A nanobody against a DNA ligase D phosphoesterase domain

The surface this nanobody covers is mostly loop: two stretches of it, with a short helix in between. It belongs to our target, a DNA ligase D 3'-phosphoesterase domain-containing protein from a Candidatus Aenigmatarchaeota archaeon.

Here is the target: MPEKKKIFVVHDHRSKQHHFDFRLQWKGSLKSWAIPKKIDPKNLTSRKLAIPTENHPLSYASFQGTIQEGYGKGTVKIWDSGEWEPISLKENKWVFTLKGKRLKGTFVLVRFPAGWLFFKKKS

And here is the starting nanobody: QVQLQESGGGLVQPGGSLRLSCAASGSISDSSELGWYRQAPGKQRELVAAIKPGKGRAYADSVKGRFTISRDNAKNTVYLQMNSLKPEDTAVYYCTAWENTTADTYWGQGTQVTVSS

Structure prediction before any mutation:
């Protein structure tokens, strides 16, 4: 029985604090991190702060629109999306592939005292 | 176990209004995300509006300013007020509940909305 493909999405969230939301399908929901710095497709190997945020339903992956109240007030657009595959998932370090339109290759999320670091692995 | 039942769909002229209701049976936590999705013929199901307790209300660009989602906790019911309806709003509308603690998603059976002159 073929294993179901896992999706990822990156939302461009233009709120009071403009940020990117990196979301991975994991165990029935979208496991999410906020990335306050711009994700630059031309410089993916530099380490970017990724702050864990609340999970979201899987169906939120296709959302583009507006949040009208509360802390996330602003607009949300899909910046990238595609499939992801785990390579190694350890408590403090996730290594995985992304097959997006912009984010392609092997990426790392690694824990450090102030949160996580997100970056593309050098080939 | 949560069961969701939509009502209020029907045929309406362009520019008209409809109010969809979704009654929930069973236990829905106050932290659950409630929402409405729609699926037009030949298209993928899309999020129309959602209520996230403490986080505000999300609306798709295609319905912003025309649709309003609301929740009545006493009646365990979520509503979608649809104003200024367009033929492009024609779809089956589904109520959803996403239970934060279990990551379970519940779907209603859907209600047809048809906007036609």
């Amino acid at each position: 029985m073929p294993e179901k493909k896992k999706i990822f999405v990156v939302h461009d969230h233009r709120s009071k604090q403009h940020h990117f939301d990196f979301r991975l399908q994991w165990k029935g929901s979208l496991k999410s991190w906020a990335i306050p710095k711009k994700i630059d497709p031309k410089n993916l190997t530099s380490r970017k702060l990724a702050i864990p945020t609340e999970n979201h339903p899987l169906s939120y992956a296709s959302f583009q629109g507006t949040i009208q109240e509360g802390y996330g007030k602003g607009t949300v657009k899909i910046w990238d999306s595609g499939e992801w595959e785990p390579i190694s998932l350890k408590e403090n370090k996730w290594v995985f592939t992304l097959k997006g339109k912009r984010l392609k290759g092997t990426f790392v999320l690694v824990r450090f005292p102030a949160g996580w670091l997100f970056f593309k692995k050098k080939s | 176990q949560v069961q969701l039942q939509e009502s209020g769909g029907g045929l309406v002229q362009p520019g008209g209004s409809l109010r969809l209701s979704c009654a929930a049976s069973g236990s829905i936590s106050d932290s659950s995300e409630l929402g409405w999705y729609r699926q037009a013929p030949g298209k993928q199901r899309e999020l129309v509006a959602a209520i996230k307790p403490g986080k505000g209300r999300a609306y798709a660009d295609s319905v912003k300013g025309r649709f309003t989602i609301s929740r009545d906790n006493a009646k365990n019911t979520v509503y979608l007020q649809m104003n200024s309806l367009k033929p492009e709003d024609t779809a089956v509308y589904y109520c959803t509940a996403w239970e934060n603690t279990t990551a379970d998603t519940y779907w209603g059976q859907g209600t047809q909305v048809t906007v036609s002159s």

Every structure and every effect of a sequence change you'll see is inferred by computation, and none is measured. Numbering runs sequentially along each chain, with no antibody scheme.

At the start, the binder's CDR2 lies along the target's T66 to E69 loop, its CDR3 covers target N55 to P57, and its framework meets target S59 and F63. Each candidate is built on the best design so far, which I'll call the template, and compared with it.

Candidate 1. We check W98M in silico, and it looks like a wash. The CDR3 tryptophan lies against target N55, H56 and P57, and methionine keeps H56 and P57. Other contacts come and go, so a flexible hydrophobic chain seems an adequate stand-in. We keep W98.

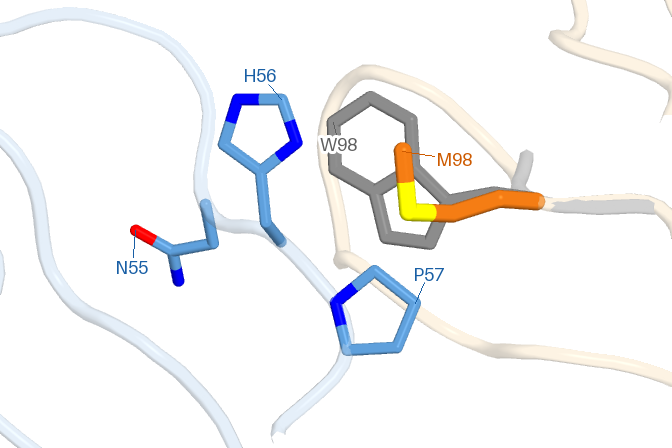
W98M beside target N55, H56 and P57, with the old binder laid onto the new pose; in these close-ups the old side chain is gray, the new one orange and target residues blue. These views use one predicted model apiece and draw its polar contacts as dashes; some don't hold up in repeat predictions, and the text doesn't count them.

Candidate 2. For the Y59K variant, predicted affinity falls sharply. This CDR2 tyrosine makes a backbone-to-backbone hydrogen bond with target T66 and rests against target Q68. With lysine, the binder can't be placed reliably. Perhaps a flexible, charged chain supports that backbone pairing poorly.

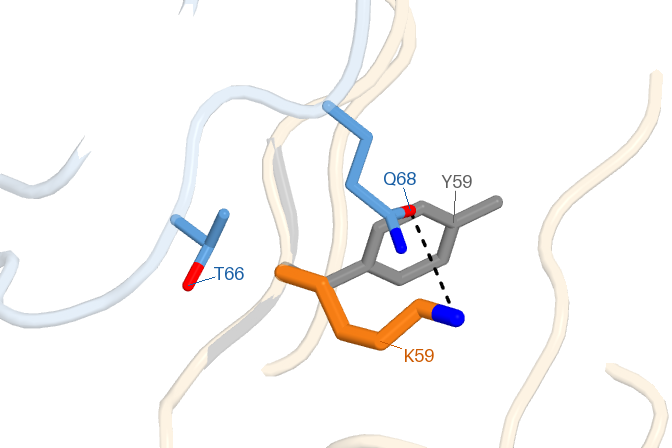
Y59K with target T66 and Q68.

Candidate 3. Here's my read on K55R+R57K+Y59R: a predicted loss in affinity. In the template's CDR2, K55 forms a salt bridge with target E54, while R57 forms one with target E69 and pairs its backbone with target Q68. The variant has no trustworthy pose. Position 59 is again positively charged, but we can't assign blame among three substitutions.

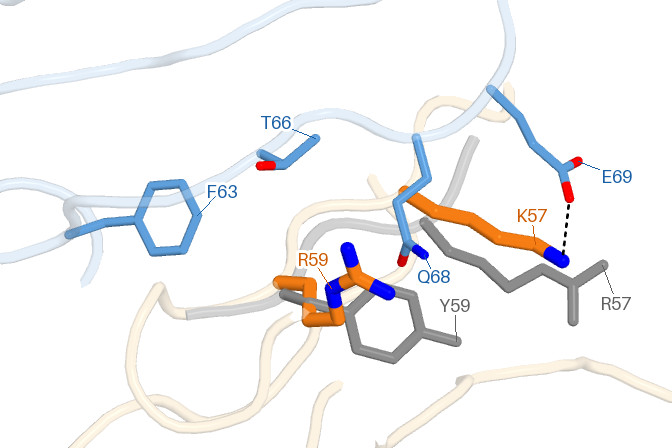
R57K and Y59R with target F63, T66, Q68 and E69.

Candidate 4. In silico, K55P+R57K+Y59V looks about even with the template. Binder P55 touches target G70, and the salt bridges to target E54 and E69 are gone. Yet binder K57 and V59 keep the backbone bonds to target Q68 and T66, and valine still touches Q68. I infer that this pairing may matter more than the ring at 59. The template stays.

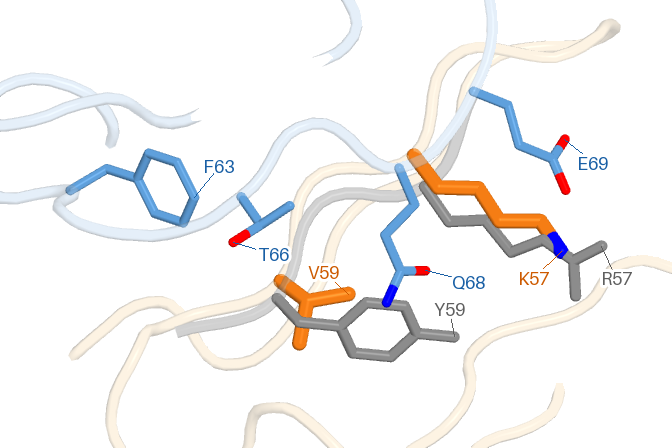
Y59V and R57K with target F63, T66, Q68 and E69.

Candidate 5. With G56R, predicted affinity rises. The CDR2 glycine only grazes target E69. Arginine lies along target G70 and Y71 and takes over the E54 salt bridge from binder K55, while binder K52 gains contacts with target H56, Y60 and I67. A long chain with a charged tip plausibly suits an acid and an aromatic residue together. This becomes the template.

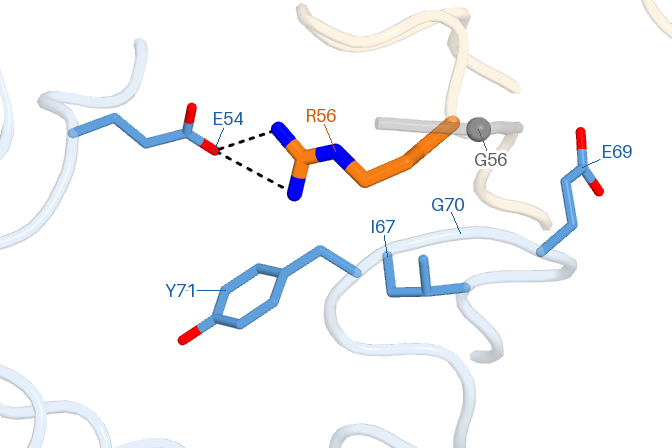
G56R with target E54, I67, E69, G70 and Y71.

Candidate 6. My read on N100F is a large predicted loss in affinity. The CDR3 asparagine just brushes target N55, and with phenylalanine no dependable pose emerges. So light a contact doesn't explain so large an effect.

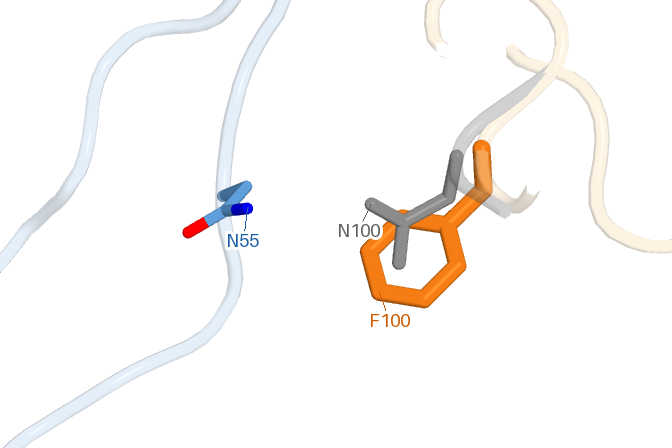
N100F with target N55.

Candidate 7. Checked in silico, R56H looks like a major downgrade. The binding pose becomes uncertain. Histidine is shorter and mostly neutral, so it probably can't reproduce arginine's bridge to target E54. But glycine is tolerated here, so the ring may also fit badly.

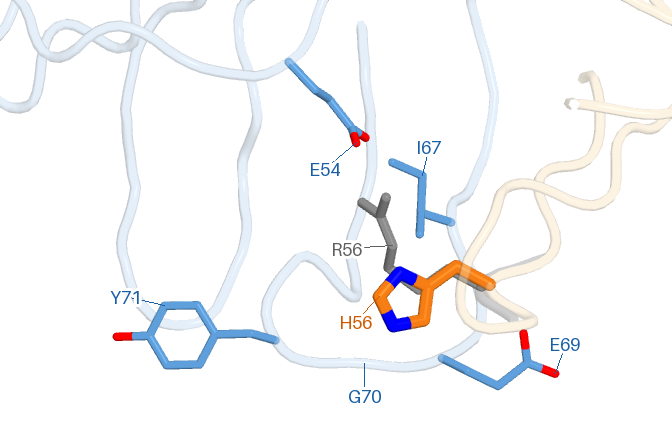
R56H with target E54, I67, E69, G70 and Y71.

Candidate 8. For A103Q, predicted affinity stays level. The CDR3 alanine skims target K27, G28 and S29, and glutamine reaches S29 with a hydrogen bond. Meanwhile binder K52 lets go of target H56 and I67, which may offset the gain. We leave it behind.

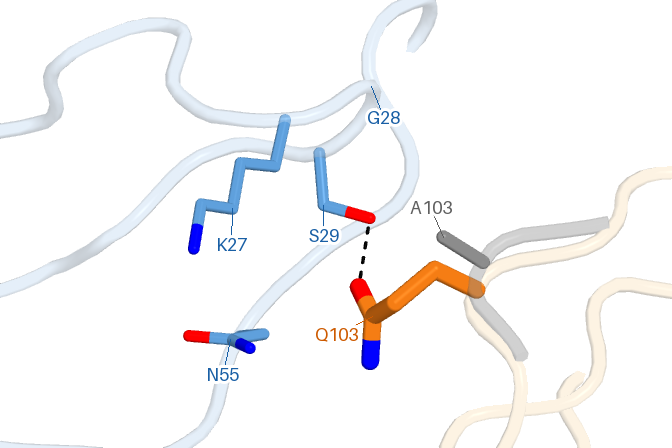
A103Q with target K27, G28, S29 and N55.

Candidate 9. I read K52Y+R56K+N100L as a steep loss in predicted affinity. It replaces the binder lysine that meets target H56, Y60 and I67, the arginine that bridges to target E54, and the asparagine near target N55. No convincing pose remains to tell us which matters.

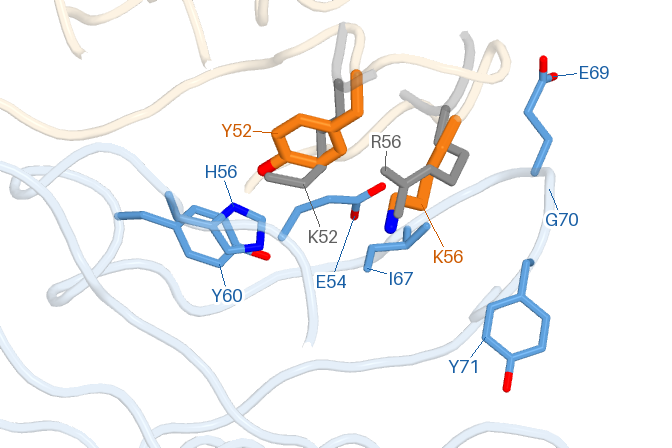
R56K and K52Y with target E54, H56, Y60, I67, E69, G70 and Y71.

Candidate 10. In silico, K52S looks like a severe downgrade. The CDR2 lysine hydrogen-bonds to target H56 and lies against target Y60 and I67. With serine, the pose is unresolved. My inference is that serine is too short and polar to cover that hydrophobic patch.

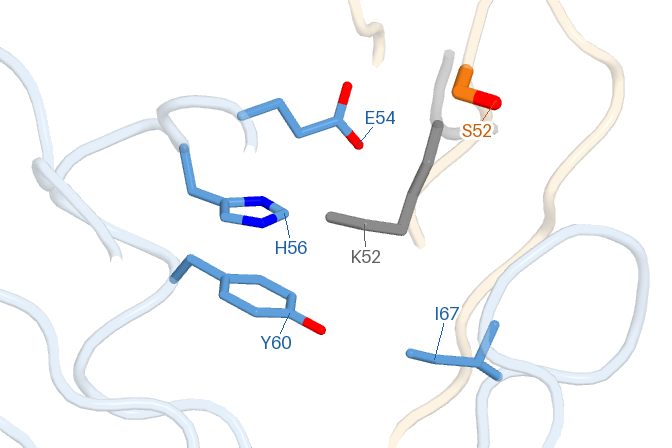
K52S with target E54, H56, Y60 and I67.

Candidate 11. For P53I, predicted affinity holds steady. Neither residue at this CDR2 position keeps a lasting contact with the target. Nearby, binder R56 gains a hydrogen bond to the backbone of target Y71, and binder K52 loses target Y60. Proline stays.

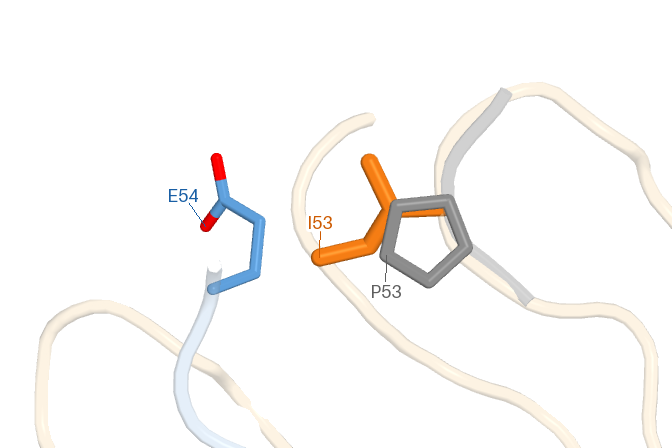
P53I with target E54.

Candidate 12. My read on P53G: a predicted drop in affinity. Glycine makes no lasting contact either, but binder K52 leaves target H56, Y60 and I67 for a salt bridge with target E54. Glycine may loosen a loop that proline or isoleucine holds in shape.

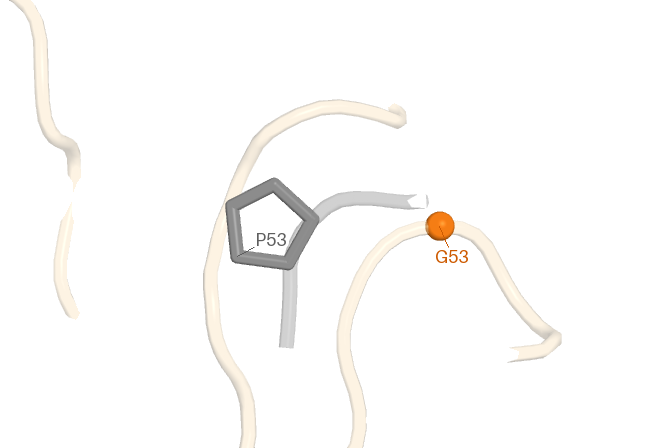
P53G, with the old binder laid onto the new pose and no target residue near enough to draw.

Candidate 13. Checked in silico, K52L+W98V+A103N looks like an upgrade. Binder L52 keeps only target I67, a natural hydrophobic match. Binder V98 keeps only target P57, and binder N103 settles against target N55. The hydrogen bond to target H56 now comes from binder E33, and binder R56 bonds to the target's Y71 backbone. No single substitution can claim the credit, and all three enter the template.

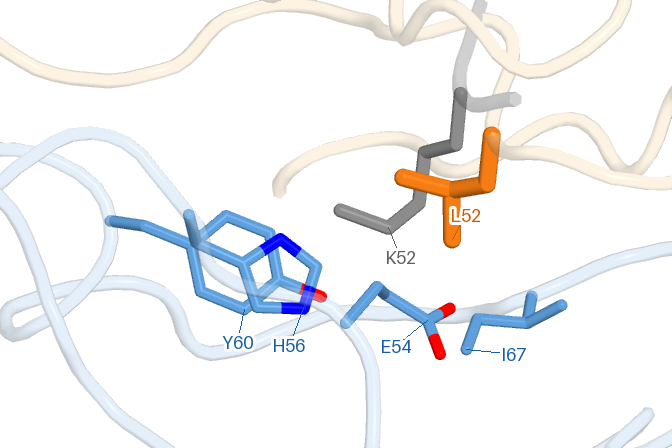
K52L with target E54, H56, Y60 and I67.

Candidate 14. For L52M+Y59N+N100T, predicted affinity drops steeply. Binder M52 touches target Y60 instead of I67, and binder T100 has no lasting contact. Binder N59 keeps the backbone bond to target T66 but swaps packing against Q68 for a hydrogen bond. Lost hydrophobic contact could contribute, though the causes are tangled.

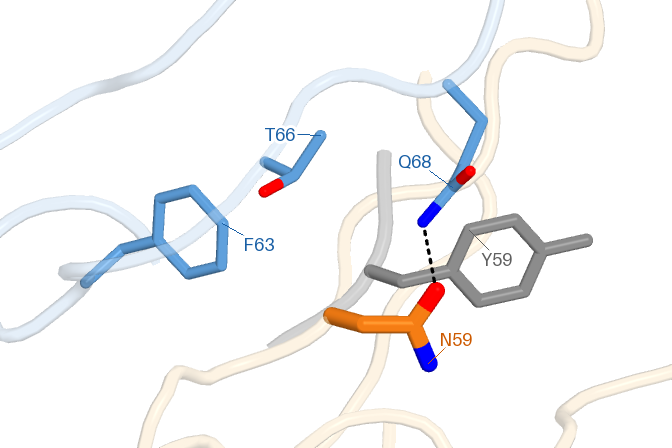
Y59N with target F63, T66 and Q68.

Candidate 15. Here's my read on N100V: an expected loss in affinity. Asparagine's faint contacts with target E54 and N55 disappear, and nothing else shifts. Recalling phenylalanine, I suspect asparagine helps shape CDR3 or suits these polar surroundings.

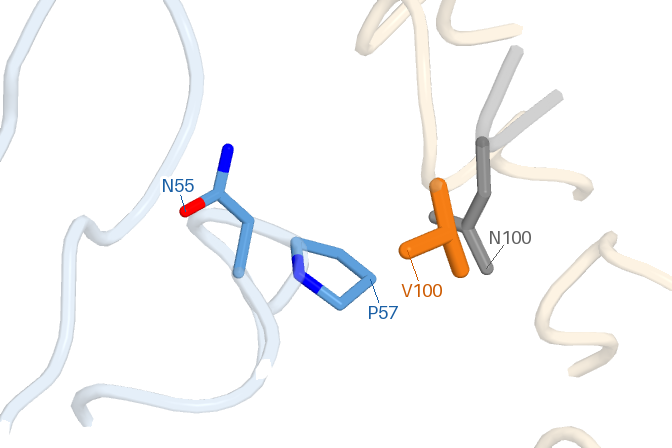
N100V with target N55 and P57, the old binder laid onto the new pose.

Candidate 16. In silico, L52T+R56K+A58L looks like a big downgrade. In the template, these CDR2 positions meet target I67, E54 and Y71, and F63, respectively. The variant can't be placed with confidence. Lysine keeps the charge at 56 but lacks arginine's flat, hydrogen-bonding tip, though the other substitutions could equally be responsible.

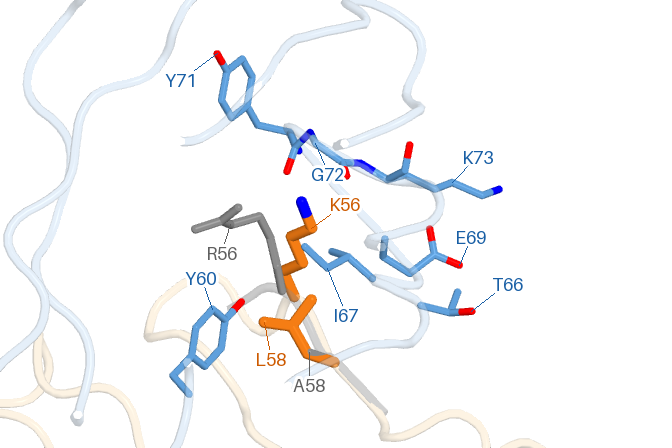
R56K and A58L, laid onto the earlier design's pose, with target Y60, T66, I67, E69 and Y71.

Candidate 17. For V98F, predicted affinity rises strongly. Valine reaches only target P57, whereas phenylalanine spreads across target S29, N55, H56 and P57. Binder Y37 also regains its hydrogen bond to target S59. The ring seems to fill space that valine leaves open, though we never compare it directly with tryptophan. This is our new template.

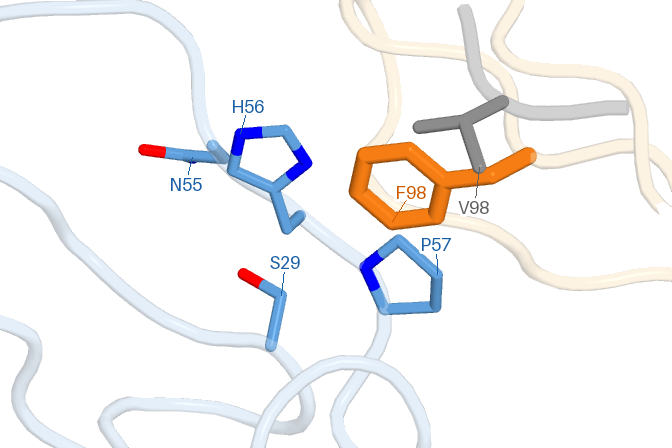
V98F with target S29, N55, H56 and P57.

Candidate 18. I read R57L+N100V+D104N as a loss in predicted affinity. Binder L57 keeps the backbone bond to target Q68 but loses all contact with target E69. Binder V100 merely grazes target N55, and position 104 has no lasting contact either way. N100V already costs something alone, so we can't simply blame the missing salt bridge.

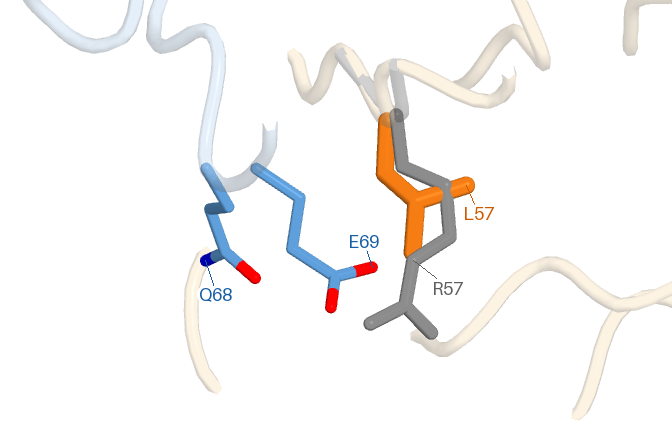
R57L with target Q68 and E69.

Candidate 19. Checked in silico, E33W looks like a downgrade. The CDR1 glutamate hydrogen-bonds to target H56 and touches target P57. Tryptophan lies against target H56, P57 and Y60, but that hydrogen bond goes, as does binder R56's bridge to target E54. The extra bulk apparently doesn't repay those polar losses.

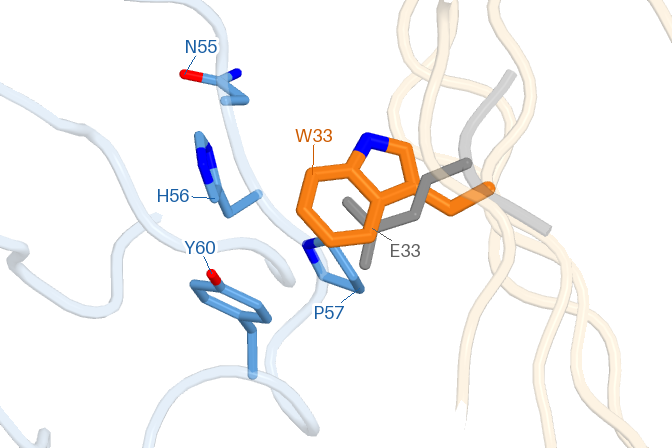
E33W with target N55, H56, P57 and Y60.

The best design overall is candidate 17, carrying K52L+G56R+W98F+A103N relative to the start. It has a confidently modelled interface and is predicted to bind far better than the starting nanobody.

Here is its sequence: QVQLQESGGGLVQPGGSLRLSCAASGSISDSSELGWYRQAPGKQRELVAAILPGKRRAYADSVKGRFTISRDNAKNTVYLQMNSLKPEDTAVYYCTAFENTTNDTYWGQGTQVTVSS

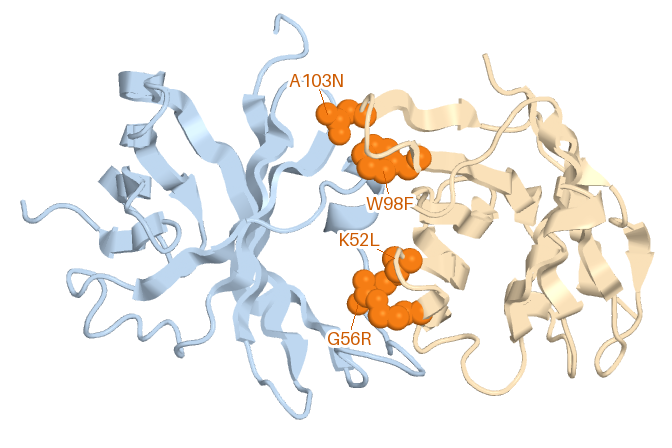
The whole final complex, with the target pale blue, the binder pale orange and side chains that differ from the start as orange spheres.

So what does this target want? The predictions favor arginine at binder position 56, reaching target E54, G70 and Y71, and phenylalanine at 98, covering target S29 and N55 to P57. They favor backbone pairing of binder 57 and 59 with target Q68 and T66, with tyrosine, or possibly valine, at 59. Binder 52 seems to need enough hydrocarbon to reach target I67, as leucine or lysine supplies.

Around these, the best model keeps binder E33 bonded to target H56, binder R57 bridged to target E69, and binder N103 bonded to target N55. Framework Y37, L47 and W107 cover the target's helix, although those positions go untested.

On the binder, the predictions argue against tryptophan at 33, serine at 52, glycine at 53, histidine at 56 and lysine at 59. They also disfavor hydrophobic replacements for N100, even though it hardly meets the target.